The starting design is a 64-residue minibinder that lies along an exposed strand of its target, a luciferase-like domain-containing protein from Actinomycetota. All structures and binding outcomes here are computed, and none has been measured.

Target sequence: MKKKGVSRRERLIETINALRSIWNGDTNFEGNHFSYEDLESVIMPNTPLRIIVGANGRKMIELASNHADGVNIRVGPSIKELIHLATELAPSADFEISIHEDFDYSHPFGGDFEKWVQMGVTKRACMVNAPFDMEAISAIGARIVEATS

Starting binder sequence: MNMKLKFEIDLKSNDLIATLSKKDKDIEYIAEIKYENGEFTLKASDNEELKEIAEEIKRRLAKQ

Predicted starting complex, target first:
């Protein structure tokens, strides 16, 4: 008897494989959970698209390392442990280890970039809710320009 | 207003992508602002409100 979590992960893996099949130009796919035949009029990417899996635990990080191009981890109490695990399981240097967190106007992007880089993070994402604070947006711009000068 | 803004920073290159999205019924309009080679550039769906807000965001990101 299959546990609930195993079925979800199996469906996710099949979805990843189906997406790659479509982007490769295949018109047919048959999986254990879904299939398609005679798929036509698909917009084909000129370059491979990257699949990033959201993960908040070991099982999903393992799934991402085996089947995806990266993992995105929400910043929380276990963030150091989960990043460490993702760096251990990364299949290549190109594997994306990204984090996401709520935007903090007093510390845009959560403060010092070097802290995250030292932990193995390659990308940070922040959401900004409307209405947009244009002074905060200017501060983000200033930080990015400063970091590249 | 049904708009969301996401910032993504590559921590090695410091490249920035800002994505503004607007949902209007079943259609999602997207604008993308990139910082690369010392310059902010904008690509946007054909929606006047989205373009106006994205241009303001781009201007504010570039204002030093």
């Amino acid at each position: 008897m299959k546990k609930k979590g195993v079925s979800r992960r199996e469906r996710l893996i099949e979805t990843i494989n189906a997406l790659r099949s479509i982007w490769n130009g295949d018109t047919n796919f048959e999986g254990n959970h879904f299939s398609y035949e005679d798929l036509e009029s698909v917009i084909m990417p000129n370059t491979p698209l990257r699949i990033i899996v959201g993960a908040n635990g070991r099982k999903m990080i393992e799934l991402a390392s085996n089947h995806a191009d990266g993992v995105n981890i929400r910043v929380g109490p276990s963030i150091k442990e989960l990043i460490h695990l993702a760096t251990e399981l990364a299949p290549s240097a190109d594997f994306e280890i990204s984090i996401h967190e709520d935007f903090d106007y007093s510390h845009p992007f959560g403060g010092d970039f070097e802290k995250w880089v030292q932990m193995g993070v390659t990308k940070r994402a922040c959401m900004v809710n409307a209405p947009f604070d244009m002074e905060a947006i200017s501060a983000i711009g200033a930080r990015i320009v400063e970091a590249t000068s | 207003m049904n708009m969301k803004l996401k910032f993504e920073i590559d921590l090695k290159s410091n490249d920035l992508i800002a994505t503004l999205s607007k949902k209007d019924k079943d259609i999602e309009y997207i604008a993308e602002i990139k910082y690369e080679n010392g310059e902010f550039t904008l690509k946007a769906s054909d929606n006047e409100e989205l373009k106006e807000i994205a241009e303001e965001i781009k201007r504010r990101l570039a204002k030093q």

The binder's first strand pairs with the target's, with L5, F7, I9 and L11 making backbone hydrogen bonds to target V128, C126, R124 and T122. Its later strands and its helix cover target F132 and a helix running through M134, I137, I140, I144 and T148. Each mutant is compared with the reference, the best design so far, beginning with this one.

What do M1S and D10N do together? The mutant is predicted to bind better and becomes the reference. S1 grazes target A130, where methionine had no steady contact, while N10 brushes T122 and K123 just as aspartate did. Binder R60 also gains a salt bridge to target E135. These small shifts don't single out either substitution as the cause.

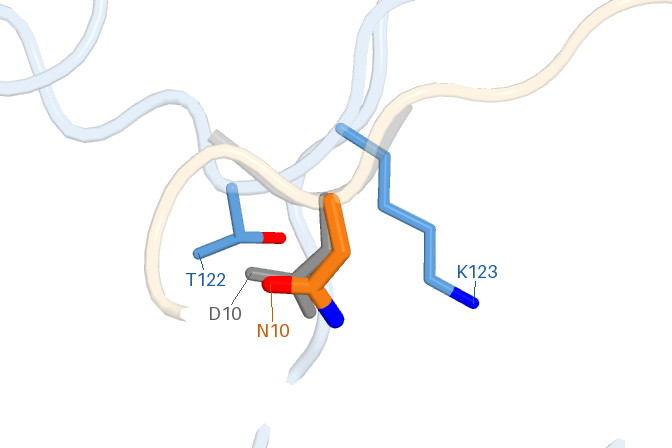
D10N beside target T122 and K123, with the old side chain in gray, the new one in orange and target residues in blue. Dashes in these pictures mark polar contacts in a single prediction; the text follows the consensus of the predictions, so the two can differ.

How does F7Q fare alongside E8D? This pair is a far poorer predicted binder, with no reliable placement on the target. Binder F7 had rested against target F109, C126, V128 and I140, whereas E8 only skimmed R124 and A125. A polar amide in that greasy patch is the likelier problem, though the substitutions aren't separated.

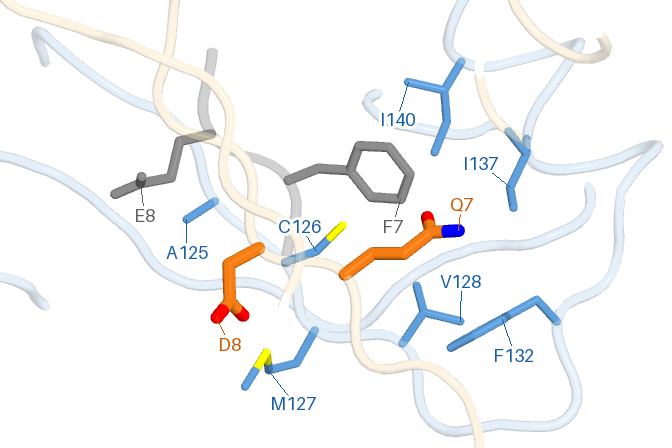
F7Q and E8D, laid onto the earlier design's pose, near target A125, C126, V128 and I140.

What about L5E with F7W? Predicted binding is far worse, and the mutant finds no convincing position. Binder L5 had nestled against target F132 and I137, nonpolar neighbors that offer a carboxylate little. Tryptophan may also be too bulky for the space F7 filled, so either could be responsible.

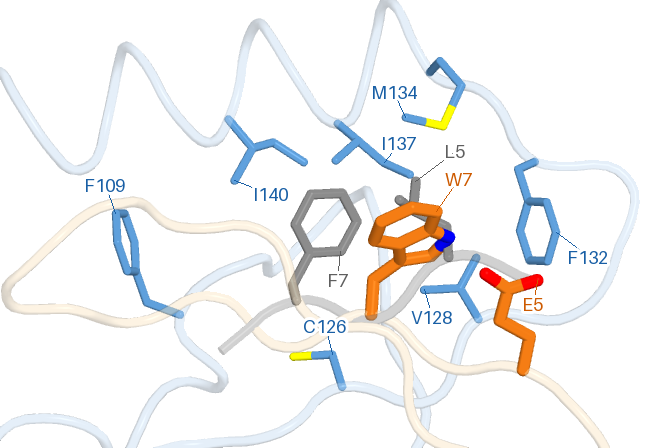
F7W and L5E among target F109, V128, F132, I137 and I140.

What happens with L20E alone? The mutant is expected to be a much weaker binder, and how it would dock is uncertain. L20, on the binder's second strand, had touched target F132. A charge here probably spoils the nonpolar cover over that ring, and might unsettle the binder's own fold.

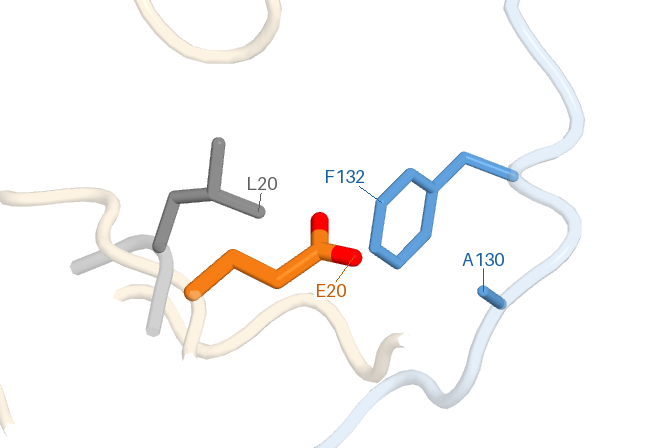
L20E, laid onto the earlier design's pose, near target A130 and F132.

And F7L by itself? Predicted binding is about the same, so the reference stays. Leucine keeps the backbone hydrogen bond to target C126 but gives up the ring's side-chain contacts, while binder F40 picks up target V145. A smaller hydrophobic residue seems tolerable here.

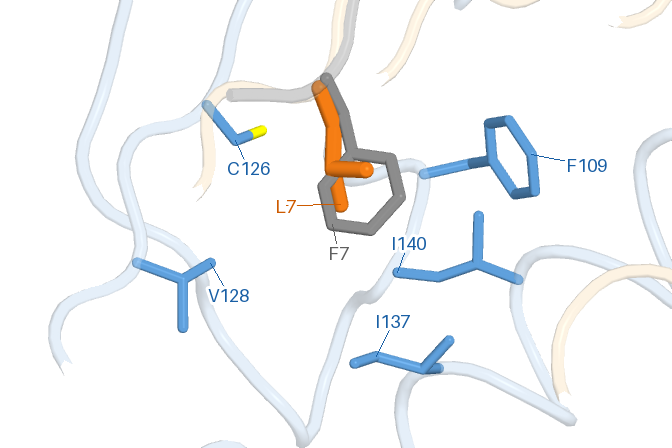
F7L with target F109, C126, V128 and I140.

Where does F7L land when joined by R60F? It is again about level with the reference as a predicted binder. L7 reaches target V128 this time. On the binder's helix, F60 loses arginine's salt bridge to target E135 but retains the contact with M134 and the backbone hydrogen bond to S138, suggesting that the bridge is dispensable.

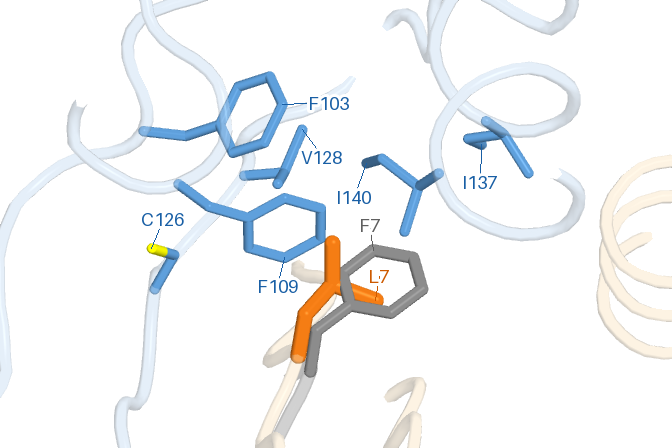
F7L in the mutant also carrying R60F, near target F103, F109, V128 and I140.

What comes of K12Y and I57L? This mutant is predicted to bind much worse. In a binder loop, Y12 leans on target V117 and T122, where lysine only brushed T122. L57 meets target M134 and I137 as isoleucine did, though binder I53 loses target F132. The contacts don't explain so large a drop.

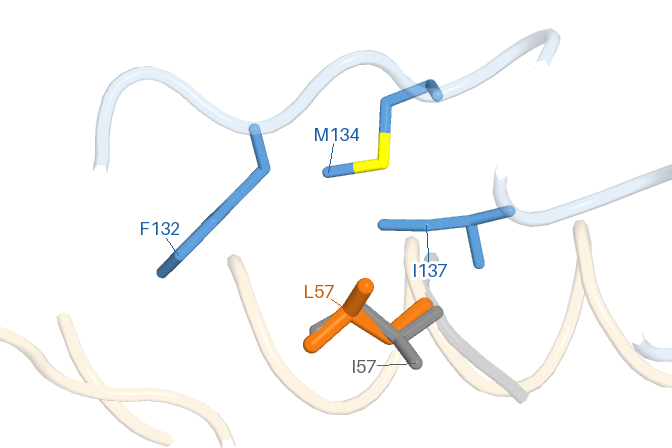
I57L beside target F132, M134 and I137.

How does K6F change things? It is expected to be a stronger binder and is carried forward. On the binder's first strand, lysine touched target M127, while phenylalanine spans both M127 and A125. Nearby, binder E8 gains a salt bridge to target K123. The ring plausibly covers this nonpolar face of the target strand better than a flexible, charged chain can.

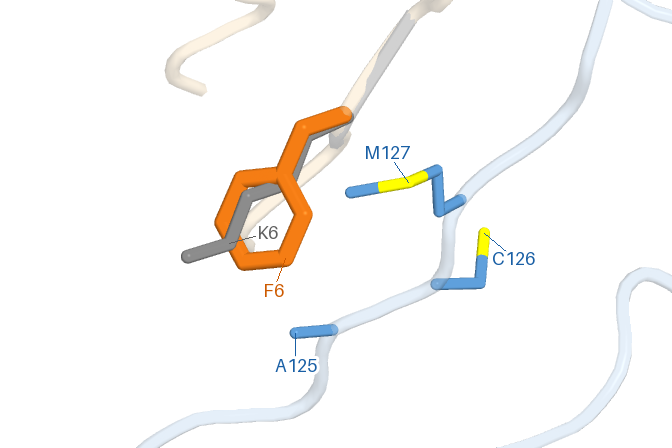
K6F against target A125, C126 and M127.

On this new reference, what do F7L and L61I bring? Predicted binding hardly moves, and neither is kept. L7 holds the same target contacts as phenylalanine, namely F103, F109, C126 and I140. On the binder's helix, I61 keeps target I137 but lets go of I140. Both remain sizable hydrophobic residues, which may be why the pair is tolerated.

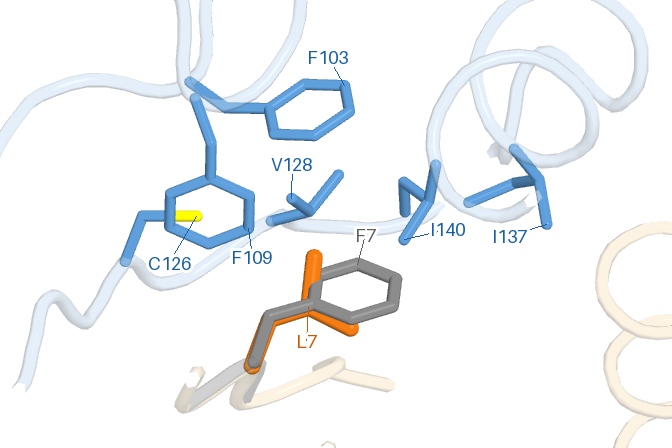
F7L in the mutant also carrying L61I, near target F103, F109, C126 and I140.

What if the substitution is L61A? The result is a poorer predicted binder. Leucine lay against target I137 and I140, but alanine makes only glancing contact with I137 and G141. A methyl group is probably too short to fill the space between the binder and target helices.

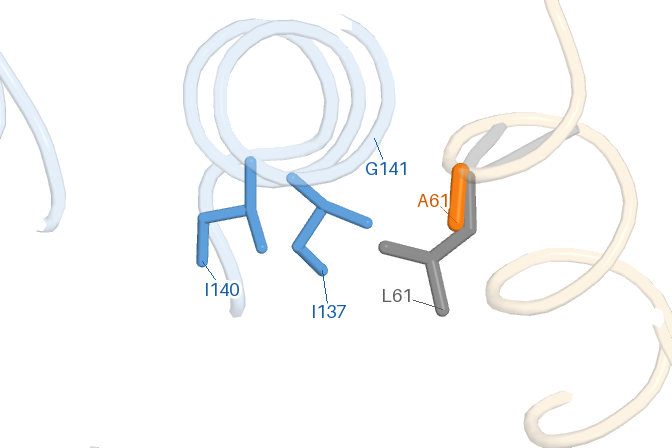
L61A facing target I137, I140 and G141.

How do E56F and Q64N perform? Together they are predicted to bind worse. F56 touches target M134, as glutamate already did. At the binder's tip, the shorter N64 stays against target A142 but loses both the hydrogen bond to its backbone and the contact with V145. Lost reach may matter, though E56F could share the blame.

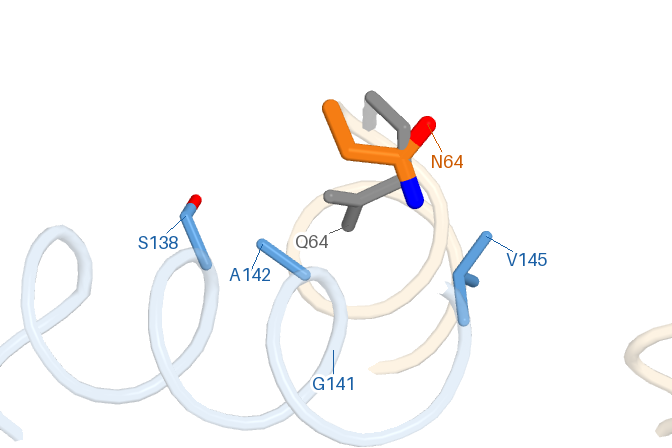
Q64N near target S138, G141, A142 and V145.

What follows from N14M with R60H? This is a better predicted binder, and both substitutions enter the reference. On the binder's second strand, M14 trades asparagine's contact and hydrogen bond with target A147 for contact with F113, while still touching T148. H60 preserves arginine's interactions with target M134 and S138. Methionine's nonpolar reach is an appealing explanation, but neither substitution is tested alone.

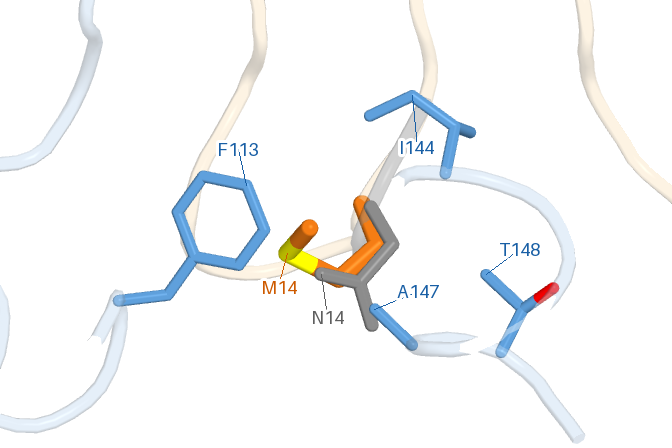
N14M among target F113, I144, A147 and T148.

What is the effect of F6K with F7L? The mutant is expected to be a weaker binder. K6 loses target A125, and the salt bridge from binder E8 to target K123 disappears. L7 keeps target F109 and C126 but misses F103, V128 and I140. Since F7L alone was neutral earlier, undoing K6F is the likelier cause.

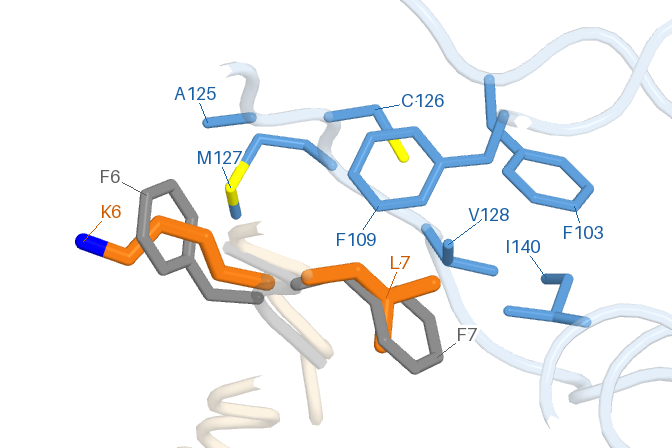
F7L and F6K with target F103, F109, A125, M127, V128 and I140.

Where does L16S leave the design? It is predicted to bind far worse, with no dependable docked arrangement. From the binder's second strand, L16 had pressed against target I140 and I144. Small, polar serine presumably leaves a gap over those hydrophobic side chains.

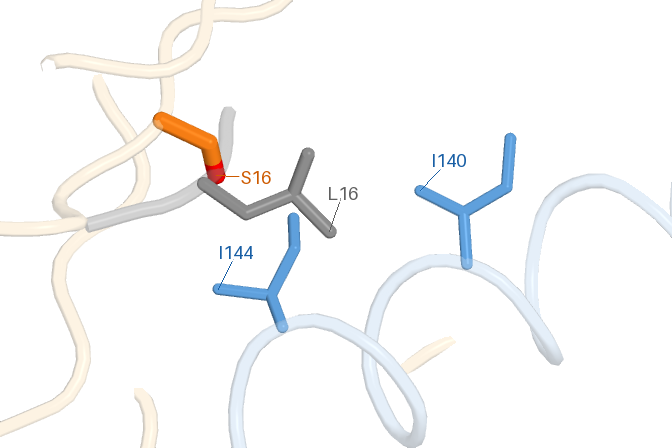
L16S opposite target I140 and I144.

What does M3W do? It makes a poorer predicted binder. Near the start of the binder's first strand, tryptophan still touches target F132, but methionine's backbone hydrogen bond to A130 is gone. The bulky ring may pull this end of the strand out of alignment.

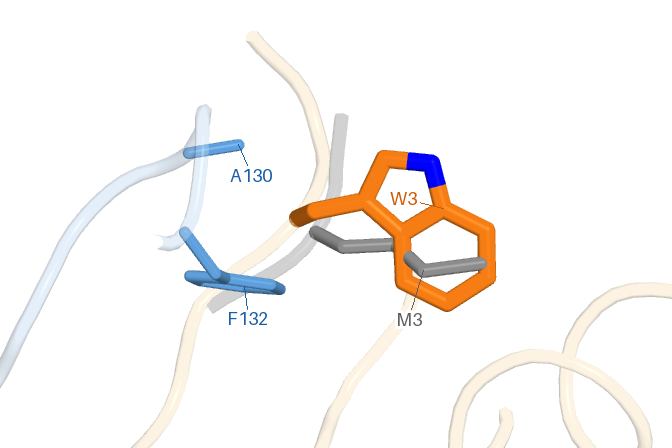
M3W next to target A130 and F132.

How about E36S? Predicted binding is essentially unchanged, and the reference stands. Neither glutamate nor serine at this spot on the binder's third strand makes steady contact with the target, which fits the lack of effect.

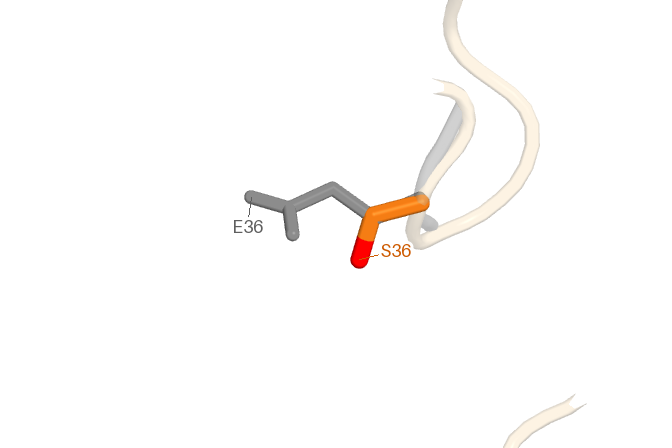
E36S, with no target residue close enough to be drawn.

What happens when F6Y accompanies F7K? The mutant is expected to be a far weaker binder, and its placement becomes unreliable. Tyrosine adds just a hydroxyl to the ring that covered target A125 and M127. Lysine brings a charge to the position enclosed by target F103, F109, V128 and I140, making it the stronger suspect.

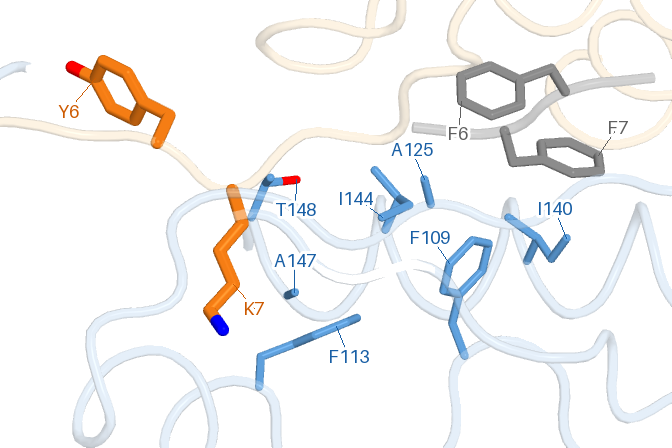
F7K and F6Y, laid onto the earlier design's pose, near target F109, F113, A125, I140 and I144.

How does F7I combine with E56F? The pair is predicted to bind worse. I7 keeps the backbone hydrogen bond to target C126 but none of the ring's side-chain contacts, and F56 simply stays on target M134. Isoleucine may fit poorly, but E56F has appeared in a weaker predicted binder before, so the cause stays open.

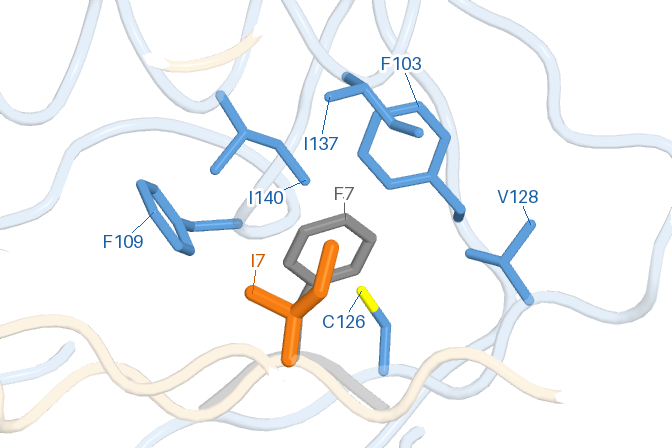
F7I with target F103, F109, C126, V128 and I140.

And what of the charge reversal E8R? It is about as good a predicted binder as the reference, and is not adopted. Binder E8 formed a salt bridge with target K123 but sat close to the like-charged E96. Arginine removes both interactions and puts its own positive charge near K123, so the gains and losses may roughly cancel.

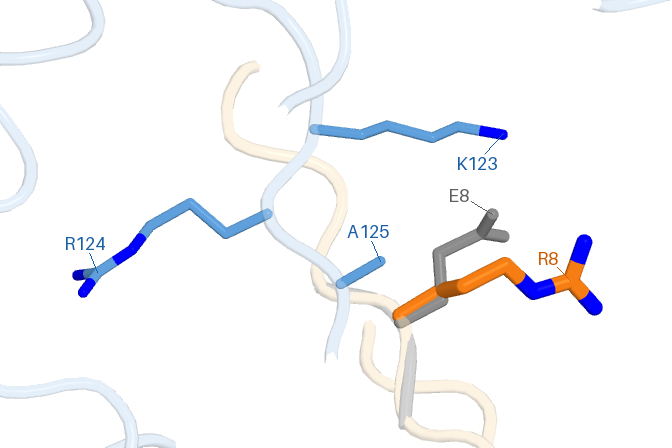
E8R beside target K123, R124 and A125.

The best design overall carries M1S, K6F, D10N, N14M and R60H. It is predicted to bind far better than the start, with a confidently modelled interface.

Final binder sequence: SNMKLFFEINLKSMDLIATLSKKDKDIEYIAEIKYENGEFTLKASDNEELKEIAEEIKRHLAKQ

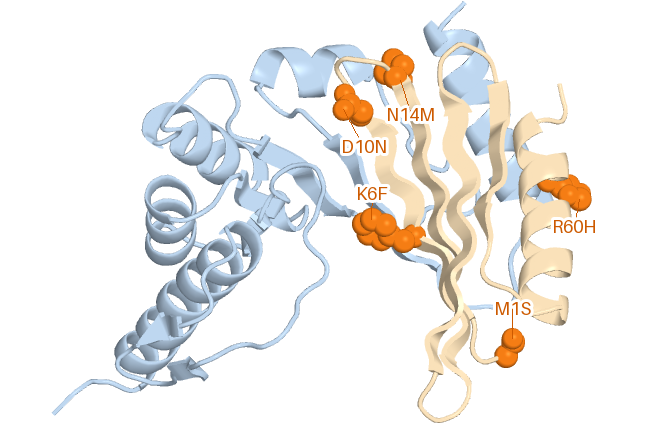
The whole final complex, with the target in pale blue, the binder in pale orange and side chains that differ from the start as orange spheres.

For this target, the predictions favor a binder strand that pairs with the backbone from T122 to A130, backed by a broad hydrophobic surface. In the best design, binder M3, L5 and L20 cover target F132, I9 and L11 meet F113, and L16 and L61 lie against the helix bearing I137, I140 and I144. Position 7 suits phenylalanine or leucine, and position 6 does better with phenylalanine than lysine over target A125 and M127. Position 61 seems to need leucine-like bulk, and methionine at 14 is favored in company with histidine at 60.

The predictions argue most strongly against polar or charged residues at binder positions 16 and 20, and probably at 5 and 7, where such substitutions only come in pairs. Tryptophan at 3 and alanine at 61 are also best avoided, as are K12Y with I57L and the combinations tried with E56F. Positions 8, 36 and 60 appear to leave more room for choice.